A binder for this site on the retrovirus-related Pol polyprotein from transposon 17.6 of Trichonephila inaurata madagascariensis had to cover oily side chains while accommodating the charges among them. Burying nonpolar surface is usually favorable, but burying a charge without a partner is costly. All structures and binding effects described here were computed, and none was measured.

Target sequence: MKHVDALSRHPVMNITYDEITAKIQNAQNKAEYITTIKQIEDSGKVNDFRILNDILLKLVDGKELLVVPDSMQTEIIKRAHDKGHFAVAKTEQIITLDYYFPKLTCKVQNVLAKLCSLYFGE

Starting binder, a 70-residue minibinder: SDEEERFRKRFLELGVSEKDIDLVIQLVKEADASPDSGLDFIDMYEIVIALYAKDGNLDAAIKRLKKMVQ

Predicted complex (target, then binder):
Amino acid sequence: MKHVDALSRHPVMNITYDEITAKIQNAQNKAEYITTIKQIEDSGKVNDFRILNDILLKLVDGKELLVVPDSMQTEIIKRAHDKGHFAVAKTEQIITLDYYFPKLTCKVQNVLAKLCSLYFGE
Amino acid sequence: SDEEERFRKRFLELGVSEKDIDLVIQLVKEADASPDSGLDFIDMYEIVIALYAKDGNLDAAIKRLKKMVQ
């Protein structure tokens, strides 16, 4: 008879998400522009930014998105692309479920172009 | 651009000289030209305005902008 775990030890829904979120928080604290925004938000408001648990978020189209510092943007793009080798538009759609950084389309195009060049010798 | 002119007007209303406004606009354009920018150009302007409104010191705000976009 197959044993079912009676405690229902389902994987924590956000184990990978929590790890990447912790990396983003750490990277935010090393990015001068993000620490500047955090300082301003403590004493006033800057357009559409919010701080939650020492993590900078940006309100975009009614969603609070994690601000991804420069140092992690390529990693975030590669993770979204690796879920299915998606083209630019689908990769962007996946990223914008949780994340914000400027010039998303250009950055996704550049990362995917480099991946294509590495595989196909372009 | 329309957004650049809107921010120029906001700086003028805050009492910033045309010369200092031109410097801020130049720095924002240079930073926005980088494909690796961590801020969109509207947020760069809003941060400079917020820093200036807080301290009344545009030279300090410009110095902070330069540091933020390195």

The target offered a helical face bearing Tyr33, Thr36, Ile37 and Ile40, against which the binder laid Leu39, Ile47, Ala50, Leu51 and Met68. Around it, binder Asp32, Asp43 and Arg64 formed salt bridges with target Lys103, Lys58 and Glu32, respectively. Each variant was built from the incumbent, the best design so far, and compared with it. Mutations always refer to the binder.

## Variant 1: charges on helix 3

Gly38 to Lys, Leu39 to Asn, Ala50 to Asp and Leu51 to Glu made the binder far less likely to bind, by the model. No reliable pose emerged. Ala50 and Leu51 had rested on target Ile40, and Leu39 on target Tyr33, so polar replacements plausibly paid for shedding water without finding partners.

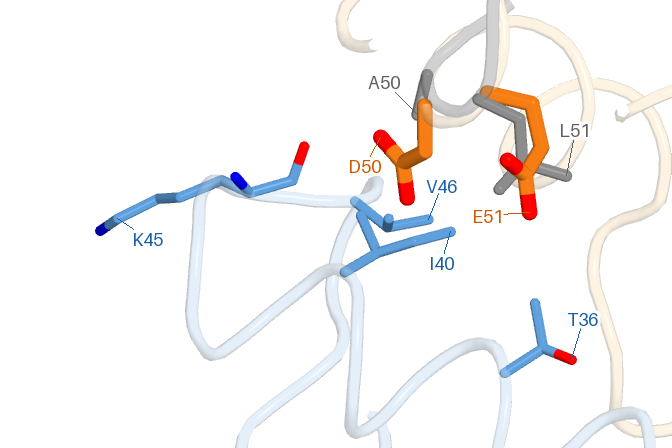
Ala50 to Asp and Leu51 to Glu, overlaid on the earlier pose near target Thr36 and Ile40, with old side chains gray, new ones orange and target residues blue. The close-ups each come from a single predicted structure, whose polar contacts are dashed; only those that persist from model to model count as bonds in the text.

## Variant 2: an amide at 43

With Ala33 to Glu, Pro35 to Tyr, Leu39 to Val and Asp43 to Asn, predicted binding was much weaker. The model could not place the binder confidently. Neutral Asn could not reproduce Asp43's salt bridge to target Lys58, one possible cause among the four changes.

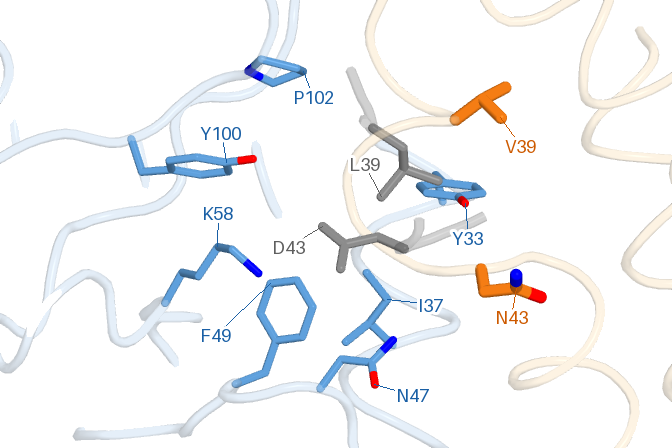
Asp43 to Asn and Leu39 to Val, with target Tyr33, Phe49 and Lys58.

## Variant 3: nonpolar loop residues

Leu23 to Ala, Ser37 to Ala, Gly38 to Val and Lys54 to Arg gave what was expected to be a stronger binder. In the loop before helix 3, Ala37 kept the backbone hydrogen bond to target Lys107 and added packing against target Lys103, whose long stem is nonpolar. Val38 settled against target Tyr33 and Asp70, which Gly had only grazed.

Position 23 lay off the interface, and Arg54 stayed marginal. The fuller loop packing may have outweighed losing Ser34's backbone hydrogen bond to target Lys103 and Ala50's packing on target Ile40. This variant became the incumbent.

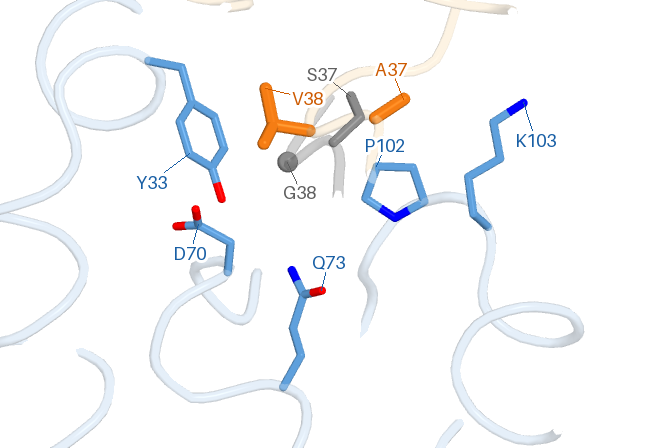
Ser37 to Ala and Gly38 to Val, with target Tyr33, Asp70 and Lys103.

## Variant 4: a longer acid

Ala37 to Leu, Ile42 to Leu, Asp43 to Glu and Lys67 to His were together predicted to destabilize the complex. Leu37 kept Ala's contacts, position 42 contributed little, and His67 hydrogen-bonded to target Glu32. Glu43 retained the bridge to target Lys58 and reached target Tyr100, but binder Asp40 lost its own hydrogen bond to that tyrosine. The longer acid may simply have displaced a useful neighbor.

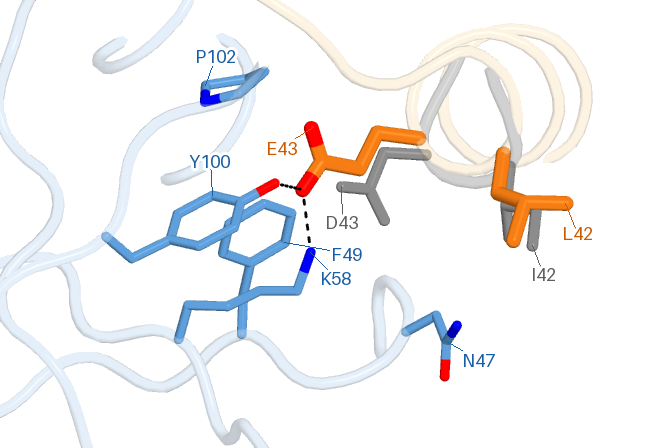
Asp43 to Glu and Ile42 to Leu, with target Asn47, Lys58 and Tyr100.

## Variant 5: arginine on helix 4

Predicted binding was stronger after Phe41 to Lys, Arg64 to Thr and Lys67 to Arg. Lys67 had only leaned on target Glu32, whereas Arg67 also formed a salt bridge, a pairing that suits its broad guanidinium group. Thr64 gave up hydrogen bonds to target Thr36 and Gln39, Leu39 loosened from target Tyr33, and position 41 stayed off the interface. The new bridge was a plausible, though not isolated, source of the gain. All three mutations were carried forward in the new incumbent.

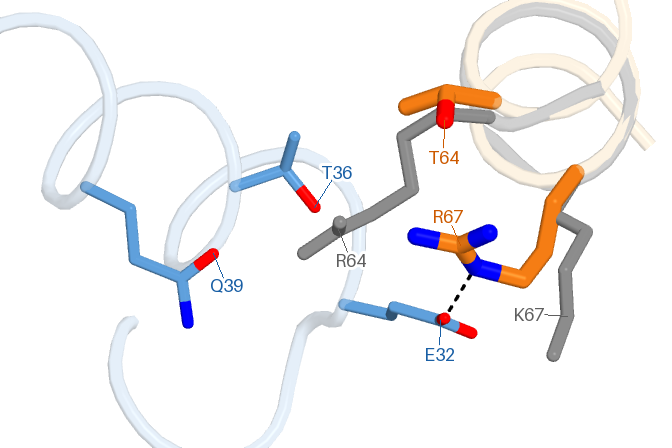
Arg64 to Thr and Lys67 to Arg, with target Glu32, Thr36 and Gln39.

## Variant 6: outside the contact surface

The combination of Ala31 to Leu, Lys41 to Thr, Ile42 to Ser and Leu58 to Met was expected to be a far weaker binder. It had no dependable pose. None of these positions had steadily touched the target, so contacts did not explain the result; the binder's own fold may have suffered.

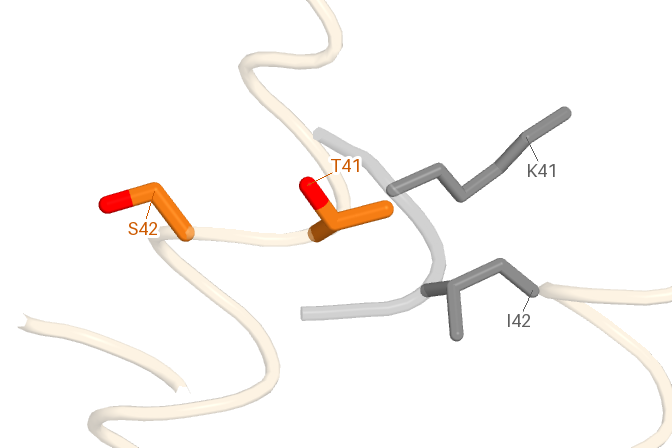
Ile42 to Ser and Lys41 to Thr, overlaid on the earlier pose, with no target residue near enough to draw.

## Variant 7: loop and helix 3

Ala37 to Gly, Asp43 to Ala, Leu51 to Phe and Arg54 to Glu were predicted to destabilize the complex greatly. Gly37 kept the backbone bond to target Lys107 but no longer packed on target Lys103. Ala43 lost the bridge to target Lys58, and Ile47 left target Ile37. Phe51 spread onto target Thr36 and other packing appeared, apparently too little to compensate.

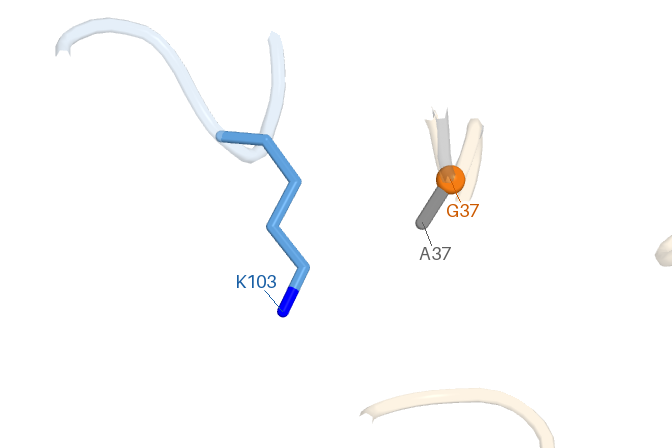
Ala37 to Gly, beside target Lys103.

## Variant 8: larger side chains

By the model, Asp32 to Arg, Ser34 to Gln, Leu39 to Trp and Asp40 to Phe left binding far less likely. No pose was trustworthy. Arg32 put a positive charge where Asp had paired with target Lys103, and Phe40 could not supply Asp's hydrogen bond to target Tyr100. Either could have contributed.

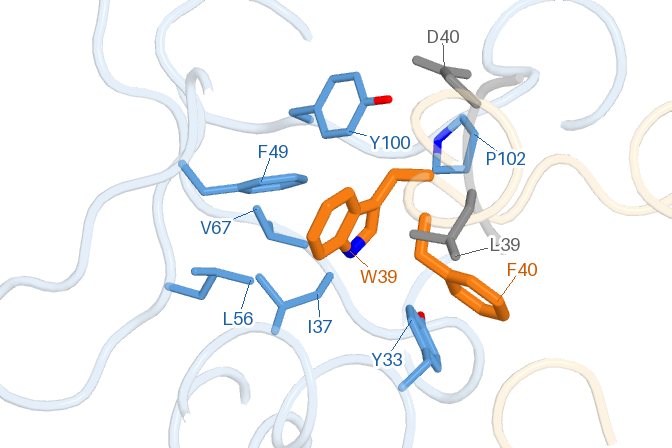
Asp40 to Phe and Leu39 to Trp, overlaid on the earlier pose near target Tyr33, Tyr100 and Pro102.

## Variant 9: shorter residues on helix 3

Pro35 to Met, Leu39 to Met, Glu46 to Asp and Ile47 to Val sharply weakened predicted binding. The placement became uncertain. Glu46 had lain against target Asn47, and Ile47 against target Ile37; shortening each by a carbon may have left gaps, while losing Pro35 may have loosened the loop.

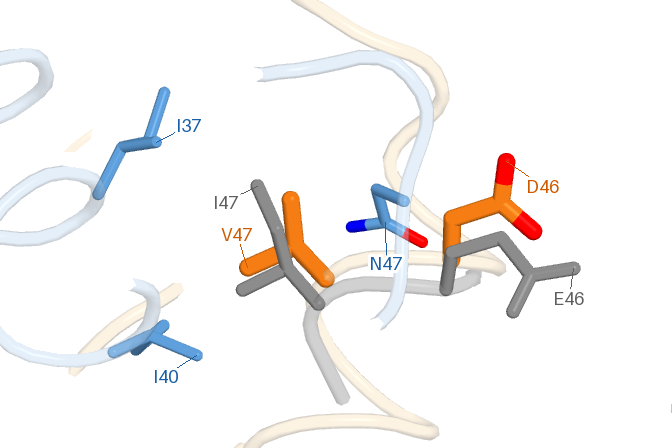
Glu46 to Asp and Ile47 to Val, overlaid on the earlier pose near target Ile37 and Asn47.

## Variant 10: neutral replacements

A much weaker binder was expected from Asp32 to Gln, Asp40 to Leu and Thr64 to Leu. Again the model found no convincing pose. Gln lacked the charge for target Lys103, and Leu40 could not hydrogen-bond to target Tyr100, suggesting that these polar pairings helped position the binder.

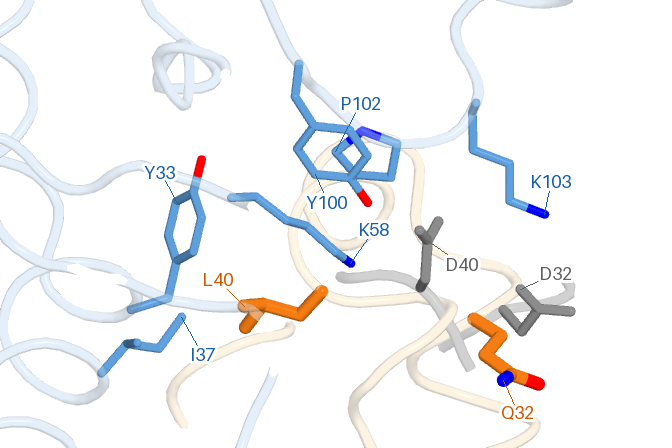
Asp40 to Leu and Asp32 to Gln, overlaid on the earlier pose near target Tyr100 and Lys103.

## Variant 11: revisiting 38 and 64

After Glu13 to Asp, Pro35 to Ser, Val38 to Gly and Thr64 to Arg, predicted binding was far weaker. Ser35 gained a backbone hydrogen bond to target Lys107, and Arg64 recovered its bonds to target Thr36 and Gln39. However, Gly38 gave up packing on target Tyr33 and Asp70, and Ala37 slipped off target Lys103. Loop fit seemed to matter more than added hydrogen bonds.

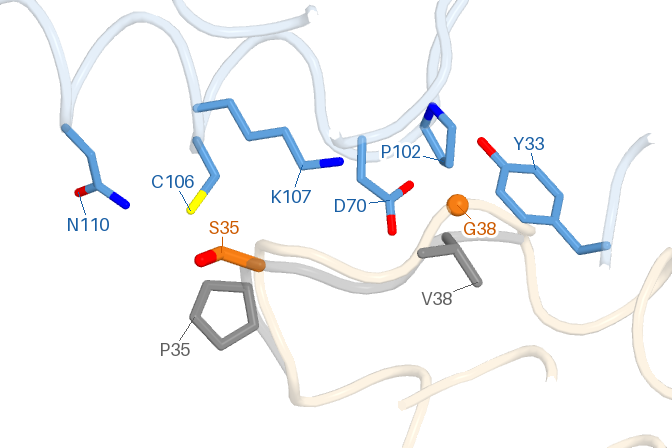
Val38 to Gly and Pro35 to Ser, with target Tyr33, Asp70 and Lys107.

## Variant 12: revisiting 38 and 67

Val38 to Gly, Asn57 to Ser and Arg67 to Lys yielded a design less likely to bind, by the model. Gly38 only brushed target Tyr33 and Asp70, and Lys67 did not sustain the bridge to target Glu32. Position 57 made no steady contact. This supported Val38 and Arg67 as a pair without separating their contributions.

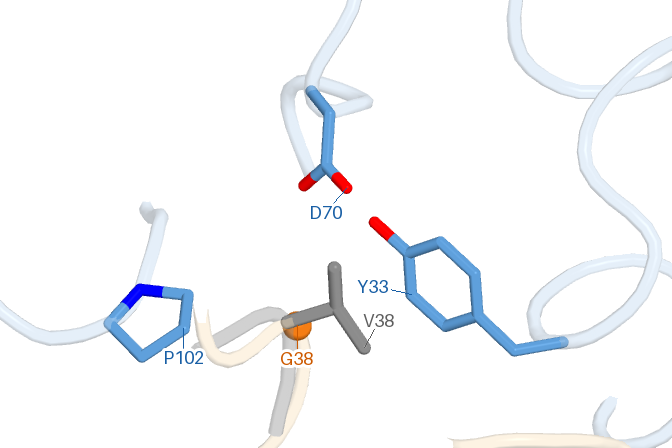
Val38 to Gly, with target Tyr33, Asp70 and Pro102.

## Variant 13: an aromatic at 68

A large destabilization of the complex was predicted for Val38 to Ala, Arg54 to Met and Met68 to Phe. Ala38 still reached target Tyr33 but not Asp70. Phe68 added packing on target Glu32 while Arg67 lost its own, perhaps through crowding. Met54, Ile47 and Ala50 all gained contact with target Ile40, so more packing did not guarantee a better prediction.

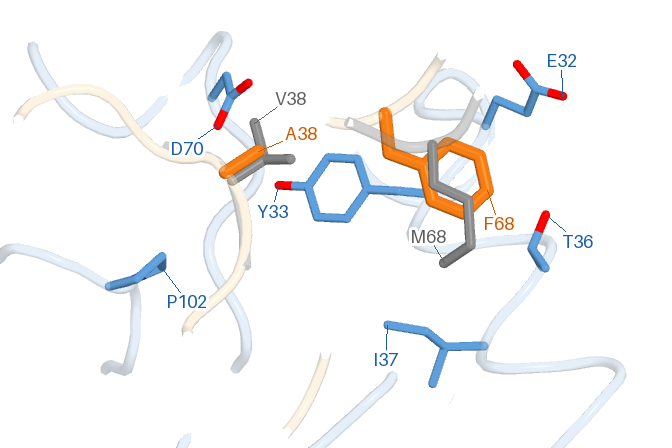
Met68 to Phe and Val38 to Ala, with target Glu32, Tyr33, Thr36 and Asp70.

## Variant 14: loop bulk and position 54

Ala37 to Arg, Val38 to Ala, Asp40 to Trp and Arg54 to Leu produced a design expected to bind much more weakly. It adopted a different pose. Positions 37 and 38 left the target, and Trp40 lay against target Lys45 instead of Tyr100 and Pro102. Leu54 nestled among target Tyr33, Ile37, Phe49 and Leu56, but those contacts belonged to a less favored arrangement.

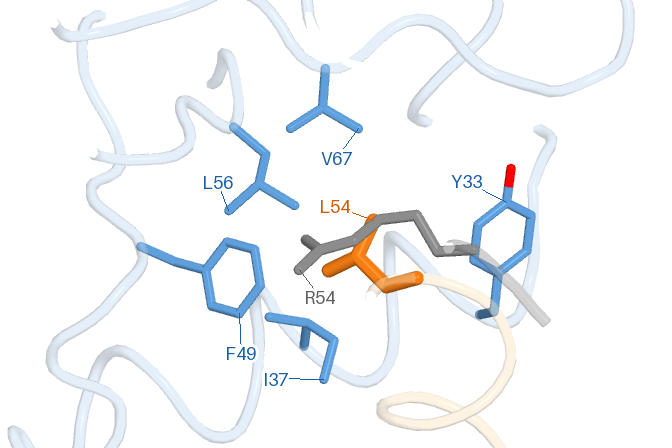
Arg54 to Leu, with the old binder overlaid on the new pose, near target Tyr33, Ile37, Phe49 and Leu56.

## Variant 15: an aromatic at 47

With Asp36 to Asn, Ile47 to Phe and Thr64 to His, the model judged binding much less likely. Phe47 extended beyond target Ile37 to Thr36 and Ile40, while Met68 lost its packing on target Thr36. The ring may have intruded on a shared surface. Positions 36 and 64 were peripheral before and after.

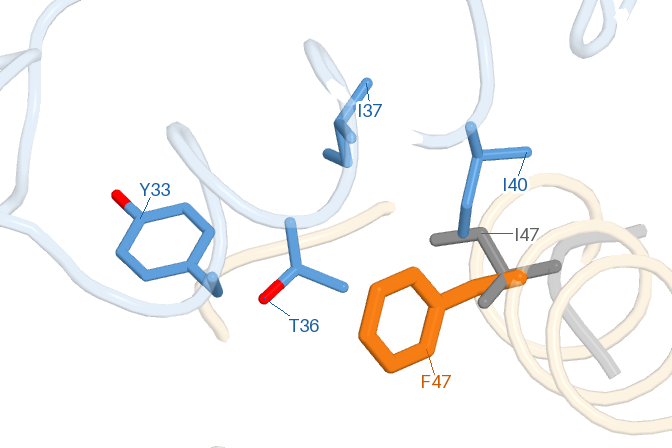
Ile47 to Phe, with target Thr36, Ile37 and Ile40.

## Variant 16: charges in the loop

Predicted binding fell steeply with Ala31 to Leu, Pro35 to Glu and Val38 to Lys. Lys38 packed on target Tyr33 but formed no salt bridge with nearby target Asp70. Leu31 and Glu35 made no steady contact, and Ala37 came away from target Lys103, consistent with a disturbed loop.

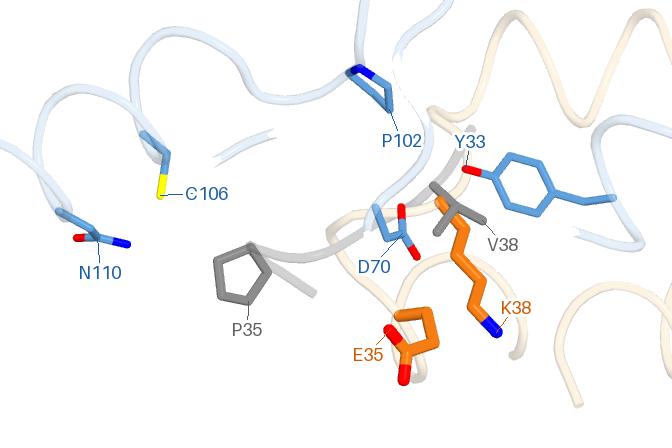
Val38 to Lys and Pro35 to Glu, with target Tyr33, Asp70 and Pro102.

## Variant 17: small polar replacements

Asp32 to Asn, Asp40 to Ser, Ala50 to Gly and Leu51 to Ile were predicted to destabilize the complex severely. No reliable pose remained. Asn and Ser can hydrogen-bond but lack the charge that had faced target Lys103 and Tyr100. Gly and Ile may also have unsettled helix 3 beside target Ile40.

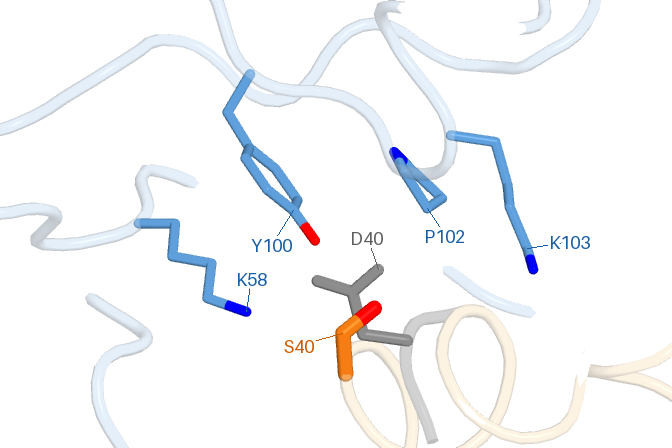
Asp40 to Ser, overlaid on the earlier pose near target Tyr100 and Pro102.

## What the predictions favored

The best design was variant 5, which also carried the mutations of variant 3. It had a confidently modelled interface and was expected to be a far stronger binder than the starting design.

Final binder: SDEEERFRKRFLELGVSEKDIDAVIQLVKEADASPDAVLDKIDMYEIVIALYARDGNLDAAIKTLKRMVQ

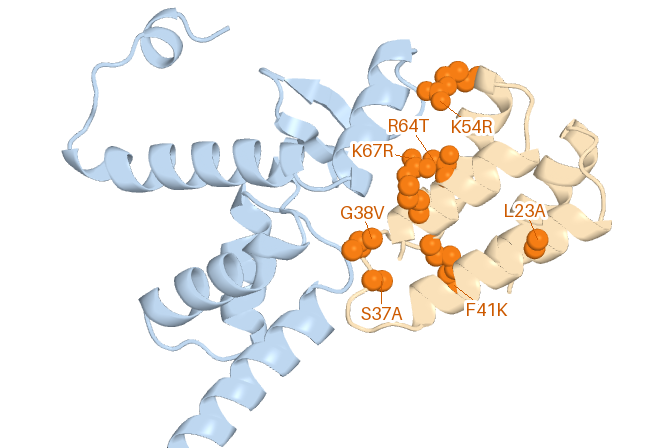
The whole final complex, with the target pale blue, the binder pale orange and side chains that differ from the start as orange spheres.

Because mutations came in groups, preferences at single positions remained inferences. The predictions favored aspartates at binder positions 32, 40 and 43, facing target Lys103, Tyr100 and Lys58, and arginine at 67, facing target Glu32. In the loop they favored compact nonpolar residues: Ala37 against target Lys103, with its backbone bonded to target Lys107, and Val38 against target Tyr33 and Asp70. Flexible or branched nonpolar side chains, Ile47, Leu51 and Met68, covered the target's helical face, while Glu46 lay against target Asn47.

The predictions disfavored variants that neutralized those aspartates, put acids against target Ile40, replaced Pro35 or Val38, or introduced aromatic rings at 47, 51 or 68. They favored side chains that fitted their own patch while leaving their neighbors' contacts in place.